A binder for this site on a pyocin activator PrtN family protein from Psychrobacter faces a mixed chemical problem. Acidic and basic side chains lie among aromatic and aliphatic ones, spread over helices, strands and loops. Covering the nonpolar groups is generally favorable, but burying a charge or a hydroxyl costs energy unless a partner replaces the water it loses.

The target sequence is: MTDTNTESILIERYQYNPLIPLKLVADDYLPEIKWETLKERARKQDLPFPVVIGGSKNRSTYHVNVKSLARWIDKVSADADKDHLSMQA

The starting design, a 69-residue minibinder that meets the target with two helices, is: MSDEERAALRAFLEENLARYERNHRKVQAKVAELAAAGLPGSEEGLDNQQPDRDYAQVIRLTRERIRSL

In silico complex, binder last:
């Protein structure tokens, strides 16, 4: 799988924004996790991709780099392929 | 860009827009629920204001791109 395809799709999906607001990413890829929990995990770097934290002390912002998101998507796809092949044996 | 390519891109962007609008409505419903419960300034109420703005921005950008096709 070429990295260009996944990243290119994500760039089009998120309107050429290389730093995507975490909530948008999470609603698309981690819909089961509530926003409060996402923020807690982001501060601990405990999500499956790095989160860029910025903003002020009173209003933190959370973003995901498009390249990091693409790498994670490719990894989970590869892991699923391995699981699928294992079950075929 | 060919007419076929333009139509495919429009369809892709319209599907994105519909998804963002559905998700935005869920965020807006949560904000309204908290306001009705008297909690808009609470930690949970404030937590949901940033997603509301993030969806509003991506929706605006997606609509602008569709209009420019």
């Amino acid at each position: 799988m070429t990295d260009t395809n996944t990243e290119s799709i994500l760039i089009e999906r998120y309107q050429y924004n290389p730093l995507i607001p975490l909530k948008l990413v999470a609603d698309d890829y981690l819909p089961e996790i509530k926003w409060e929990t996402l923020k807690e995990r982001a501060r601990k770097q405990d999500l499956p991709f790095p989160v860029v934290i910025g903003g002020s002390k009173n209003r933190s912002t959370y973003h995901v780099n498009v390249k990091s998101l693409a790498r994670w998507i490719d990894k989970v796809s590869a892991d699923a392929d391995k699981d699928h092949l294992s079950m075929q044996a | 860009m060919s007419d076929e390519e333009r139509a495919a891109l429009r369809a892709f962007l319209e599907e994105n827009l519909a998804r963002y609008e559905r998700n935005h409505r869920k965020v807006q419903a949560k904000v309204a629920e908290l306001a009705a419960a008297g909690l808009p300034g609470s930690e949970e109420g404030l937590d949901n204001q940033q997603p509301d703005r993030d969806y509003a921005q991506v929706i605006r950008l997606t609509r602008e791109r569709i209009r420019s096709l």

All structures and binding outcomes here are computed, and none has been checked by experiment. Each mutant is built on the template, the best design so far, which changes only when a mutant improves on it. Target residues are identified as such; all other residues, and all swaps, belong to the binder.

## Mutant 1: positions 19 and 55

R19Y+Y55N is flagged as probably far looser than the template. The mutant has no reliable modelled pose, so only the old contacts can guide us. Arg19, on the first helix, forms a salt bridge with target Asp28. Tyr55, on the second, rests on target Leu24 and hydrogen-bonds to target Asp27. Tyrosine lacks the charge for the first job and asparagine the reach for the second, so either swap could be responsible.

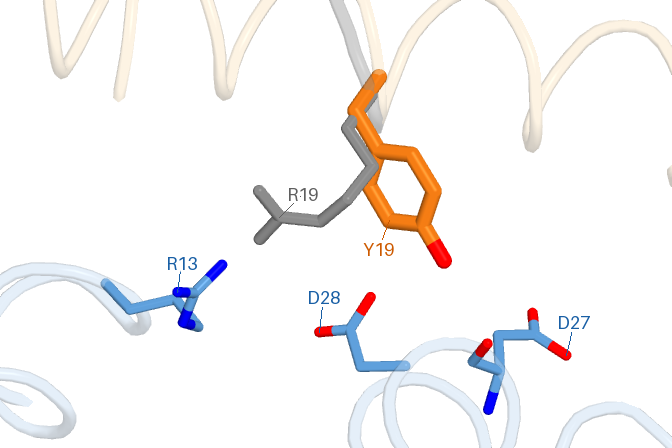
R19Y laid onto the template's pose near target Arg13, Asp27 and Asp28, with the old side chain gray, the new one orange and target residues blue. Only one of the repeated predictions is pictured each time, with dashes for its possible hydrogen bonds; a bond that most other predictions lack is treated as absent in the text.

## Mutant 2: positions 51 and 65

When P51D+R65Y is applied, predicted binding weakens sharply, and the binder's placement becomes uncertain. In the template, Pro51 lies against target Lys23 and Trp35, while Arg65 pairs with target Glu12. The swaps would put a carboxylate beside an indole ring and remove a salt bridge, both plausible costs.

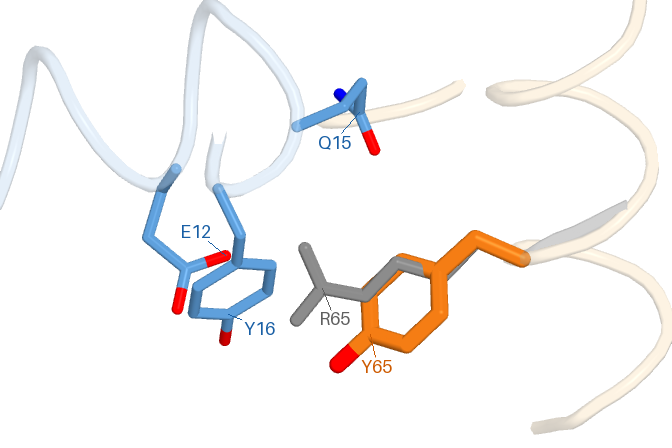
R65Y overlaid on the template's pose, with target Glu12, Gln15 and Tyr16.

## Mutant 3: positions 12, 19 and 50

Against the target, F12M+R19K+Q50Y is predicted to perform far worse than the template, with no dependable pose. Phe12 had covered target Glu12 and Arg13, whereas Gln50 only grazed the surface. Lysine preserves the charge that Arg19 offers target Asp28, though not its broad guanidinium group. The old contacts do not single out a cause.

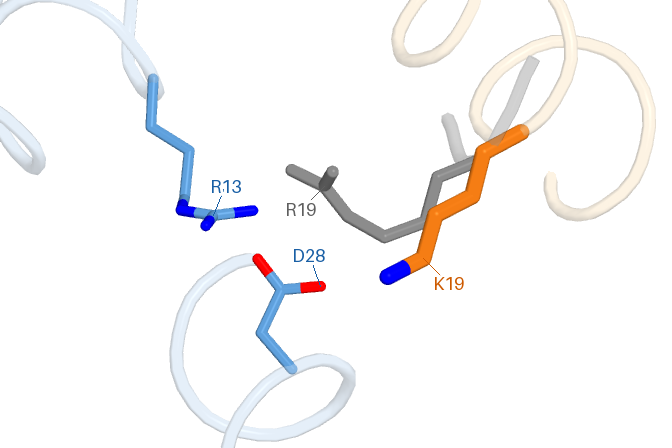
R19K on the template's pose, beside target Arg13 and Asp28.

## Mutant 4: positions 12 and 47

F12I+D47E is probably indistinguishable from the template in predicted binding and is not kept. Ile12 loses the ring's steady contact with target Glu12 and Arg13. Glu47 retains the salt bridge to target Lys39, but not Asp47's backbone hydrogen bond to target Trp35 or its closeness to the like-charged target Glu36. New hydrogen bonds, from Asn16 to the backbone of target Glu12 and from Gln57 to target Tyr16, may offset the losses.

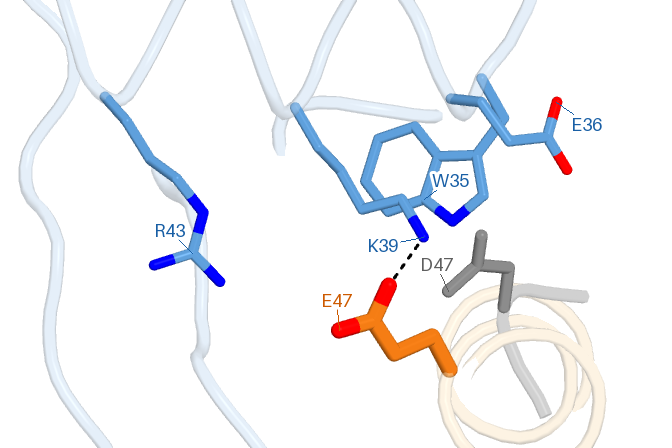
D47E among target Trp35, Glu36, Lys39 and Arg43.

## Mutant 5: positions 57 and 58

With Q57N+V58I applied, the modelled interaction should strengthen. Position 57 makes no lasting contact as either residue. Val58 reached only target Leu24, but Ile58, one carbon larger, also meets target Tyr14 and Gln15. Fuller nonpolar packing is the likely explanation, although the swaps are not tested apart. Asp47 packs less against target Lys39 while keeping its salt bridge. This mutant becomes the template.

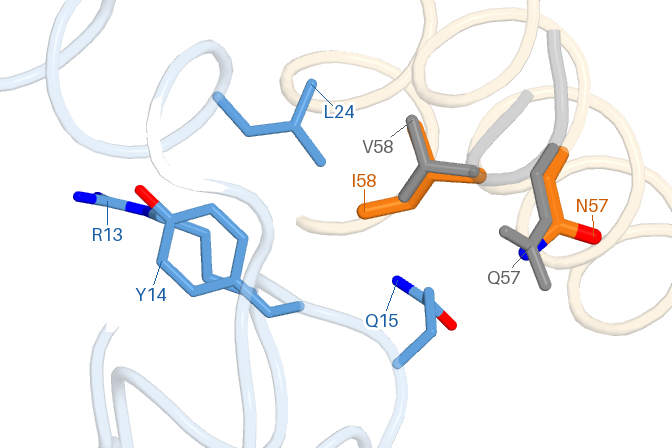
V58I and Q57N, with target Arg13, Tyr14, Gln15 and Leu24.

## Mutant 6: positions 46, 47 and 65

The L46E+D47E+R65E mutant is expected to perform far worse than the template and cannot be placed with confidence. Leu46 had leaned on target Arg59. Glu47 was accommodated in mutant 4, so suspicion falls more on the other swaps, especially R65E, which would turn attraction to target Glu12 into repulsion.

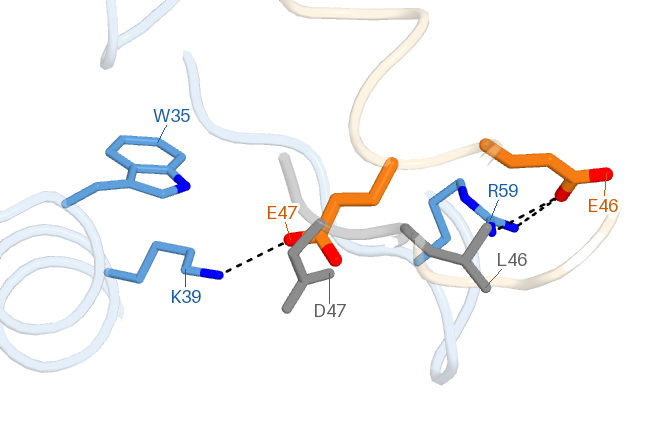
D47E and L46E, with target Trp35, Lys39 and Arg59.

## Mutant 7: positions 12, 47 and 51

F12H+D47Q+P51Y registers as probably much looser than the template, and no convincing pose emerges. Histidine is a more polar cover for target Glu12 and Arg13, and Gln47 cannot form a salt bridge with target Lys39. Tyr51 brings both a ring and a hydroxyl toward target Lys23 and Trp35. Their separate effects cannot be read from this result.

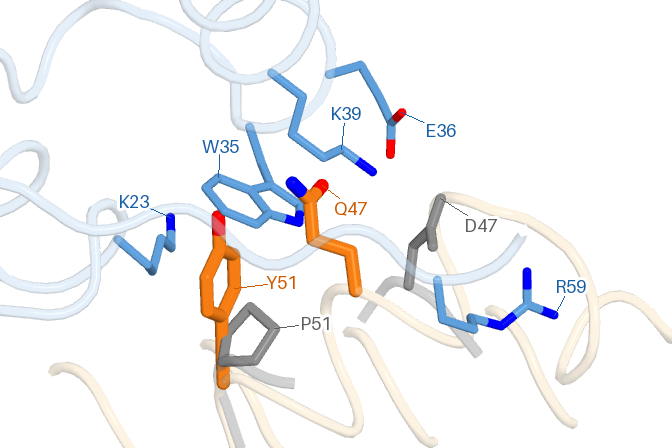
D47Q and P51Y superposed on the template's pose, near target Lys23, Trp35, Glu36, Lys39 and Arg59.

## Mutant 8: positions 20, 50 and 51

When Y20F+Q50E+P51F is applied, predicted binding strengthens greatly. Phe20 gives up tyrosine's hydrogen bond to the backbone of target Arg13 and settles against target Tyr14. Gln50 only brushed target Thr61, whereas Glu50 forms a salt bridge with target Arg59. Phe51 keeps proline's partners, target Lys23 and Trp35, but offers a broad ring suited to the lysine's hydrocarbon chain and the indole. Removing proline may also steady the helix.

Nearby, Asp47 gains a hydrogen bond to target Trp35, and Glu43 pairs with target Lys39 despite approaching target Glu36. No swap can claim the gain alone, and all three enter the new template.

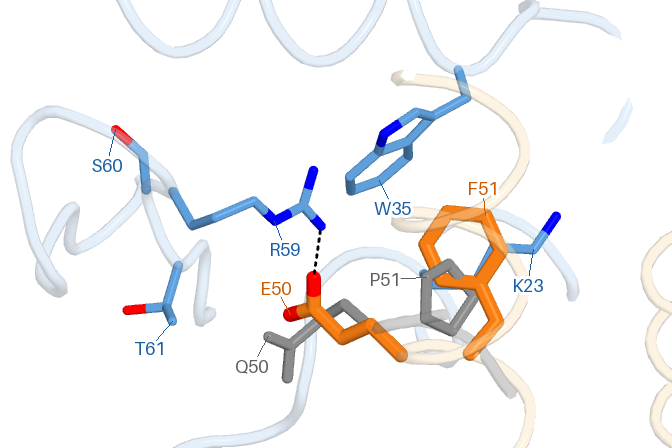
P51F and Q50E, with target Lys23, Trp35, Arg59, Ser60 and Thr61.

## Mutant 9: positions 47, 50 and 51

Against the target, D47Q+E50V+F51Y is computed to fare far worse than the template, leaving no trustworthy pose. Asp47 now pairs with target Lys39 and Arg59, and Glu50 shares that arginine. Neutralizing both acids plausibly dismantles this network, while the hydroxyl added at position 51 may be a further burden.

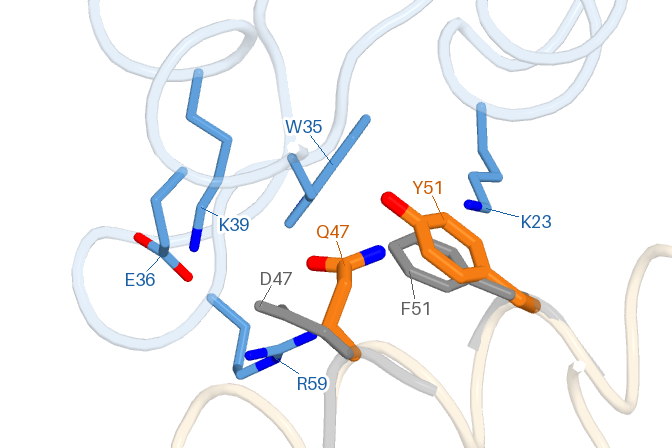
D47Q and F51Y placed on the template's pose, with target Lys23, Trp35, Glu36, Lys39 and Arg59.

## Mutant 10: positions 58 and 65

I58N+R65Q is predicted to be looser than the template. The polar Asn58 still touches target Leu24 but lets go of target Tyr14 and Gln15. Gln65 reaches target Glu12 with a neutral hydrogen bond in place of the salt bridge. Phe12 also loses target Met1. Each swap seems to leave a weaker version of the old contact, and a new hydrogen bond from Thr62 to target Gln15 apparently does not compensate.

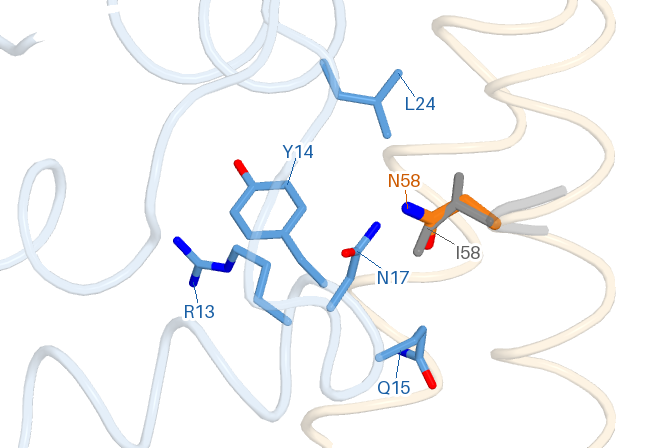
I58N among target Arg13, Tyr14, Gln15, Asn17 and Leu24.

## Mutant 11: positions 5, 16 and 58

Once E5Y+N16E+I58W is applied, the computed interaction weakens severely. Position 5 stays clear of the target, and Glu16 turns a glancing contact with target Arg13 into a salt bridge. Trp58 hydrogen-bonds to the backbone of target Tyr14 and spreads onto target Asn17 and Pro21, leaving target Gln15.

These look like gains, but Phe12 loses target Met1 and Ile9, and Phe20 loses target Tyr14. The bulky indole or the new ion pair may shift the first helix, so local improvements must be weighed against the whole interface.

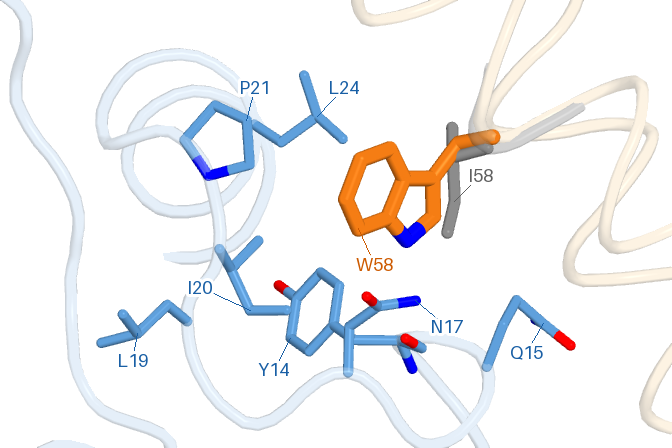
I58W with target Tyr14, Gln15, Asn17, Pro21 and Leu24.

## Mutant 12: positions 16, 51 and 54

N16W+F51I+D54M is expected to perform far below the template, and its binding mode is unresolved. Tryptophan adds bulk where Asn16 just reached target Arg13, and methionine replaces the short Asp54 against target Pro21. Isoleucine removes the flat face presented to target Lys23 and Trp35. Crowding and lost aromatic packing are both possible causes.

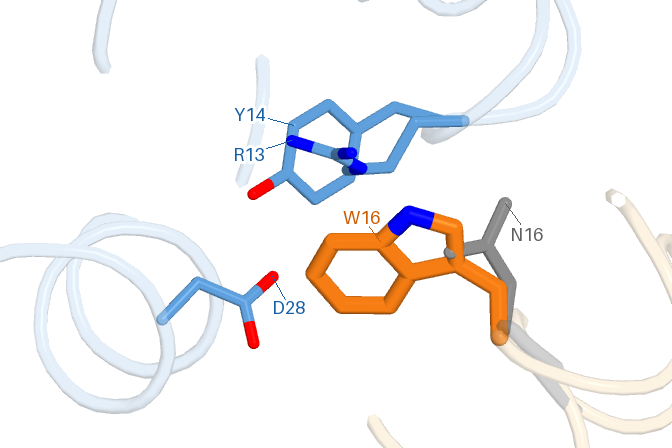
N16W laid over the template's pose, near target Arg13, Tyr14 and Asp28.

## Mutant 13: positions 12, 55 and 61

F12Y+Y55W+L61N is flagged as probably far looser than the template, with no credible pose. Tyr12 adds a hydroxyl to a ring that lay against target Met1, Ile9, Glu12 and Arg13. Trp55 lacks the hydroxyl that served target Asp27, and Asn61 shrinks the surface offered to target Gln15. Even swaps between aromatic residues change shape and hydrogen bonding, which may matter here.

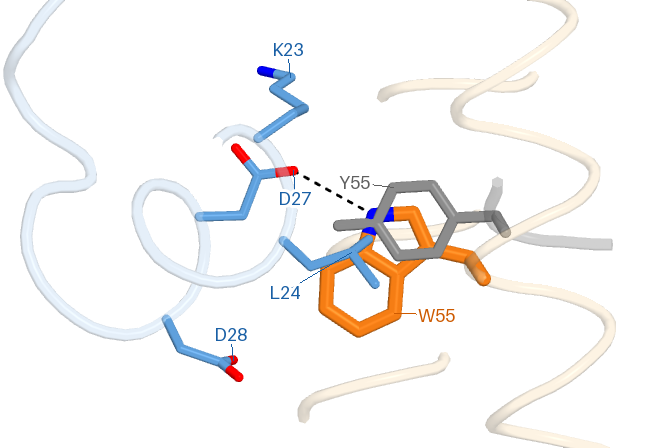
Y55W beside target Lys23, Leu24, Asp27 and Asp28.

## Mutant 14: positions 20, 50 and 65

When F20V+E50M+R65M is applied, predicted binding falls steeply and the pose is left in doubt. Valine is probably too short to replace Phe20 against target Tyr14. The methionines resemble the old side chains in length but carry no charge for target Arg59 or Glu12, suggesting that length alone is insufficient.

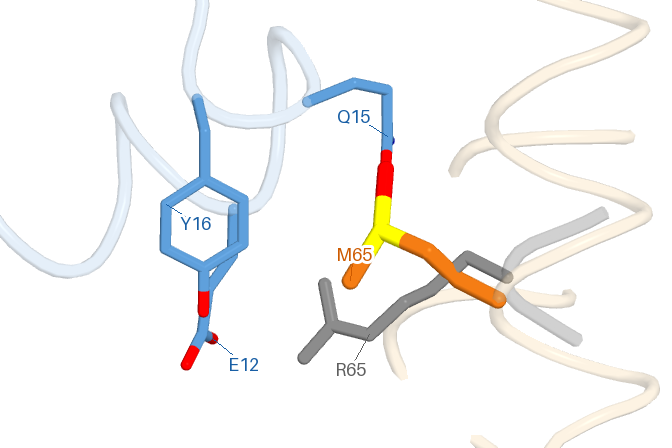
R65M with target Glu12, Gln15 and Tyr16.

## Mutant 15: positions 13, 43 and 65

Against the target, L13H+E43W+R65Y is modelled as performing far worse than the template, without a settled pose. Leu13 only skims target Glu12 and Gln15, so histidine could disturb the binder's own packing instead. Trp43 ends the like-charge approach to target Glu36 but forfeits the salt bridge to target Lys39. As in mutant 2, Tyr65 removes the positive partner of target Glu12.

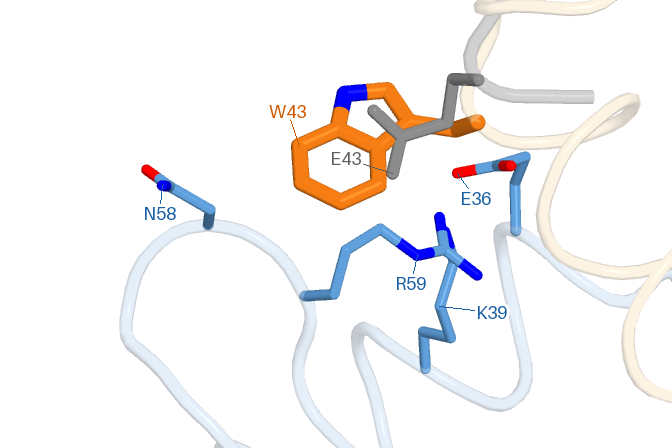
E43W set on the template's pose, with target Glu36, Lys39, Asn58 and Arg59.

## Mutant 16: positions 55 and 58

Y55K+I58V should be looser than the template, according to the prediction. Lys55 still lies on target Leu24 and now forms a salt bridge with target Asp27. Val58 touches target Tyr14 and Tyr16 but leaves target Gln15 and Leu24. Elsewhere, Asn57 gains a hydrogen bond to target Tyr16, while Phe12 and Arg19 lose some packing. An exposed ion pair may be poor payment for thinner coverage of the target's leucine.

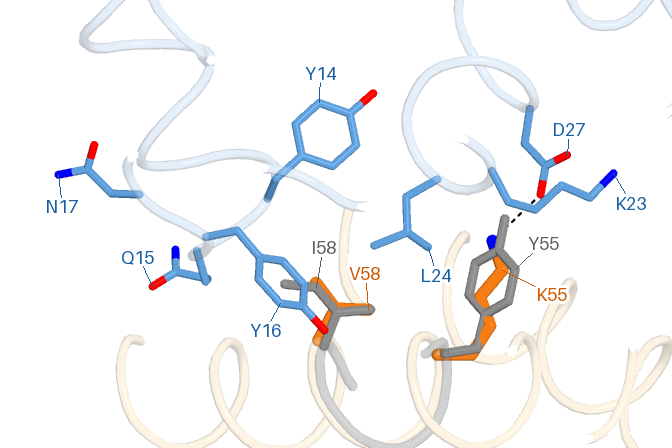
I58V and Y55K, with target Tyr14, Gln15, Tyr16, Leu24 and Asp27.

## Mutant 17: positions 12 and 51

With F12L+F51Y in place, the interaction is expected to weaken drastically. Leu12 holds none of the contacts Phe12 made along the start of the target chain. Tyr51 keeps target Lys23 and Trp35 and adds a hydrogen bond to the tryptophan, but Asp47 stops packing on that ring. Ile12 lost contact without a net penalty in mutant 4, so either Phe12 matters more in this template or the hydroxyl at position 51 is costly.

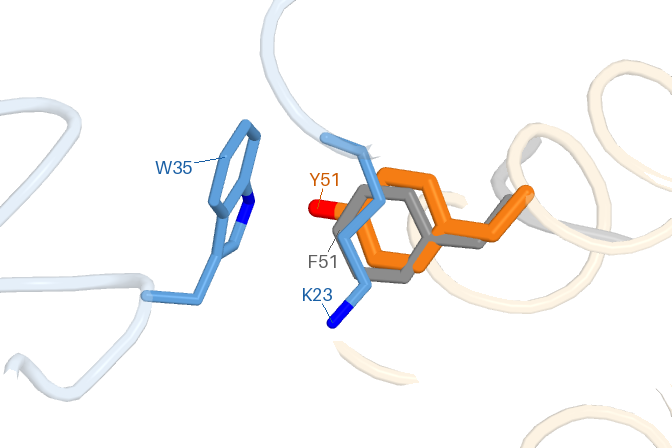
F51Y with target Lys23 and Trp35.

## Mutant 18: positions 23, 46 and 58

The N23V+L46V+I58R mutant is predicted to perform far worse than the template, and its position on the target is unclear. Asn23 had only fleeting contact with target Asp27 and Asp28, and valine shortens Leu46's reach toward target Arg59. Arg58 is perhaps the likeliest culprit, since it would bring a long, charged side chain into the space by target Tyr14 and Leu24.

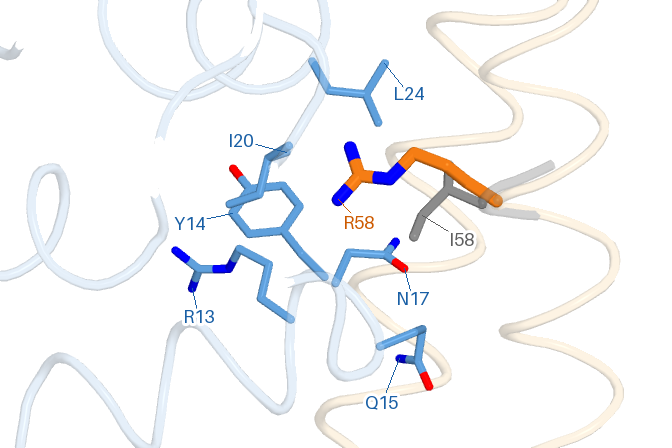
I58R mapped onto the template's pose, among target Arg13, Tyr14, Gln15 and Leu24.

## Mutant 19: positions 9, 43 and 51

L9I+E43D+F51Y is flagged as probably much looser than the template, and no firm pose is found. Leu9 was marginal to the interface, and Asp43 keeps its charge but may fall short of target Lys39. Every mutant carrying Tyr51 has fared poorly, including this one with Phe12 intact. That suggests the hydroxyl is unwelcome near target Trp35, although it is never tested alone.

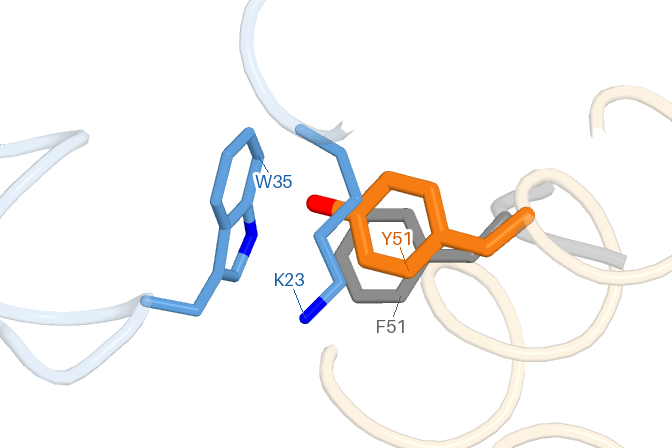
F51Y overlaid on the template's pose, beside target Lys23 and Trp35.

## What the target wants

The best design overall is mutant 8, which carries Y20F+Q50E+P51F+Q57N+V58I relative to the start. It has a confidently modelled interface and is predicted to bind far better than the starting design.

Its sequence is: MSDEERAALRAFLEENLARFERNHRKVQAKVAELAAAGLPGSEEGLDNQEFDRDYANIIRLTRERIRSL

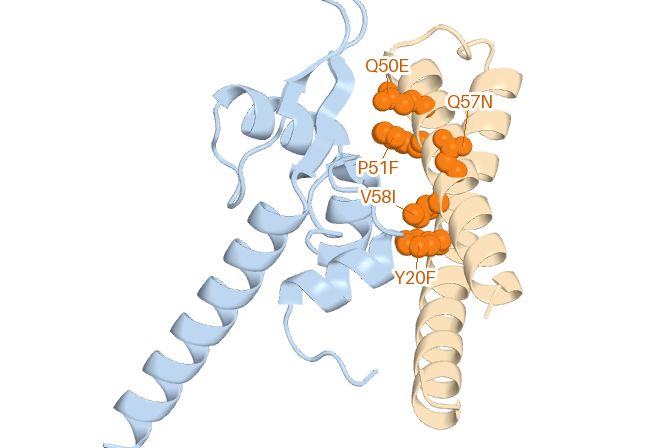
The whole final complex, with the target pale blue, the binder pale orange and the side chains that differ from the start as orange spheres.

Because the swaps always come in groups, preferences at single positions remain inferences. For packing, the predictions favor phenylalanine at 51 against target Lys23 and Trp35, and isoleucine at 58 against target Tyr14, Gln15 and Leu24. They favor tyrosine at 55, covering target Leu24 while bonding to target Asp27. On the first helix, Phe20 suits target Tyr14, and Phe12 covers the start of the target chain, though the evidence for needing it is mixed.

Around this packing, the predictions favor complementary charges. Acids at 43, 47 and 50 face target Lys39 and Arg59, while arginines at 19 and 65 meet target Asp28 and Glu12. Leu46, Asp54, Leu61 and Thr62 supply supporting contacts.

The predictions argue against neutralizing or reversing those charges, adding a hydroxyl to the ring at 51, or putting a smaller, polar or much larger residue at 58. They also discourage trading established packing for a new hydrogen bond or salt bridge.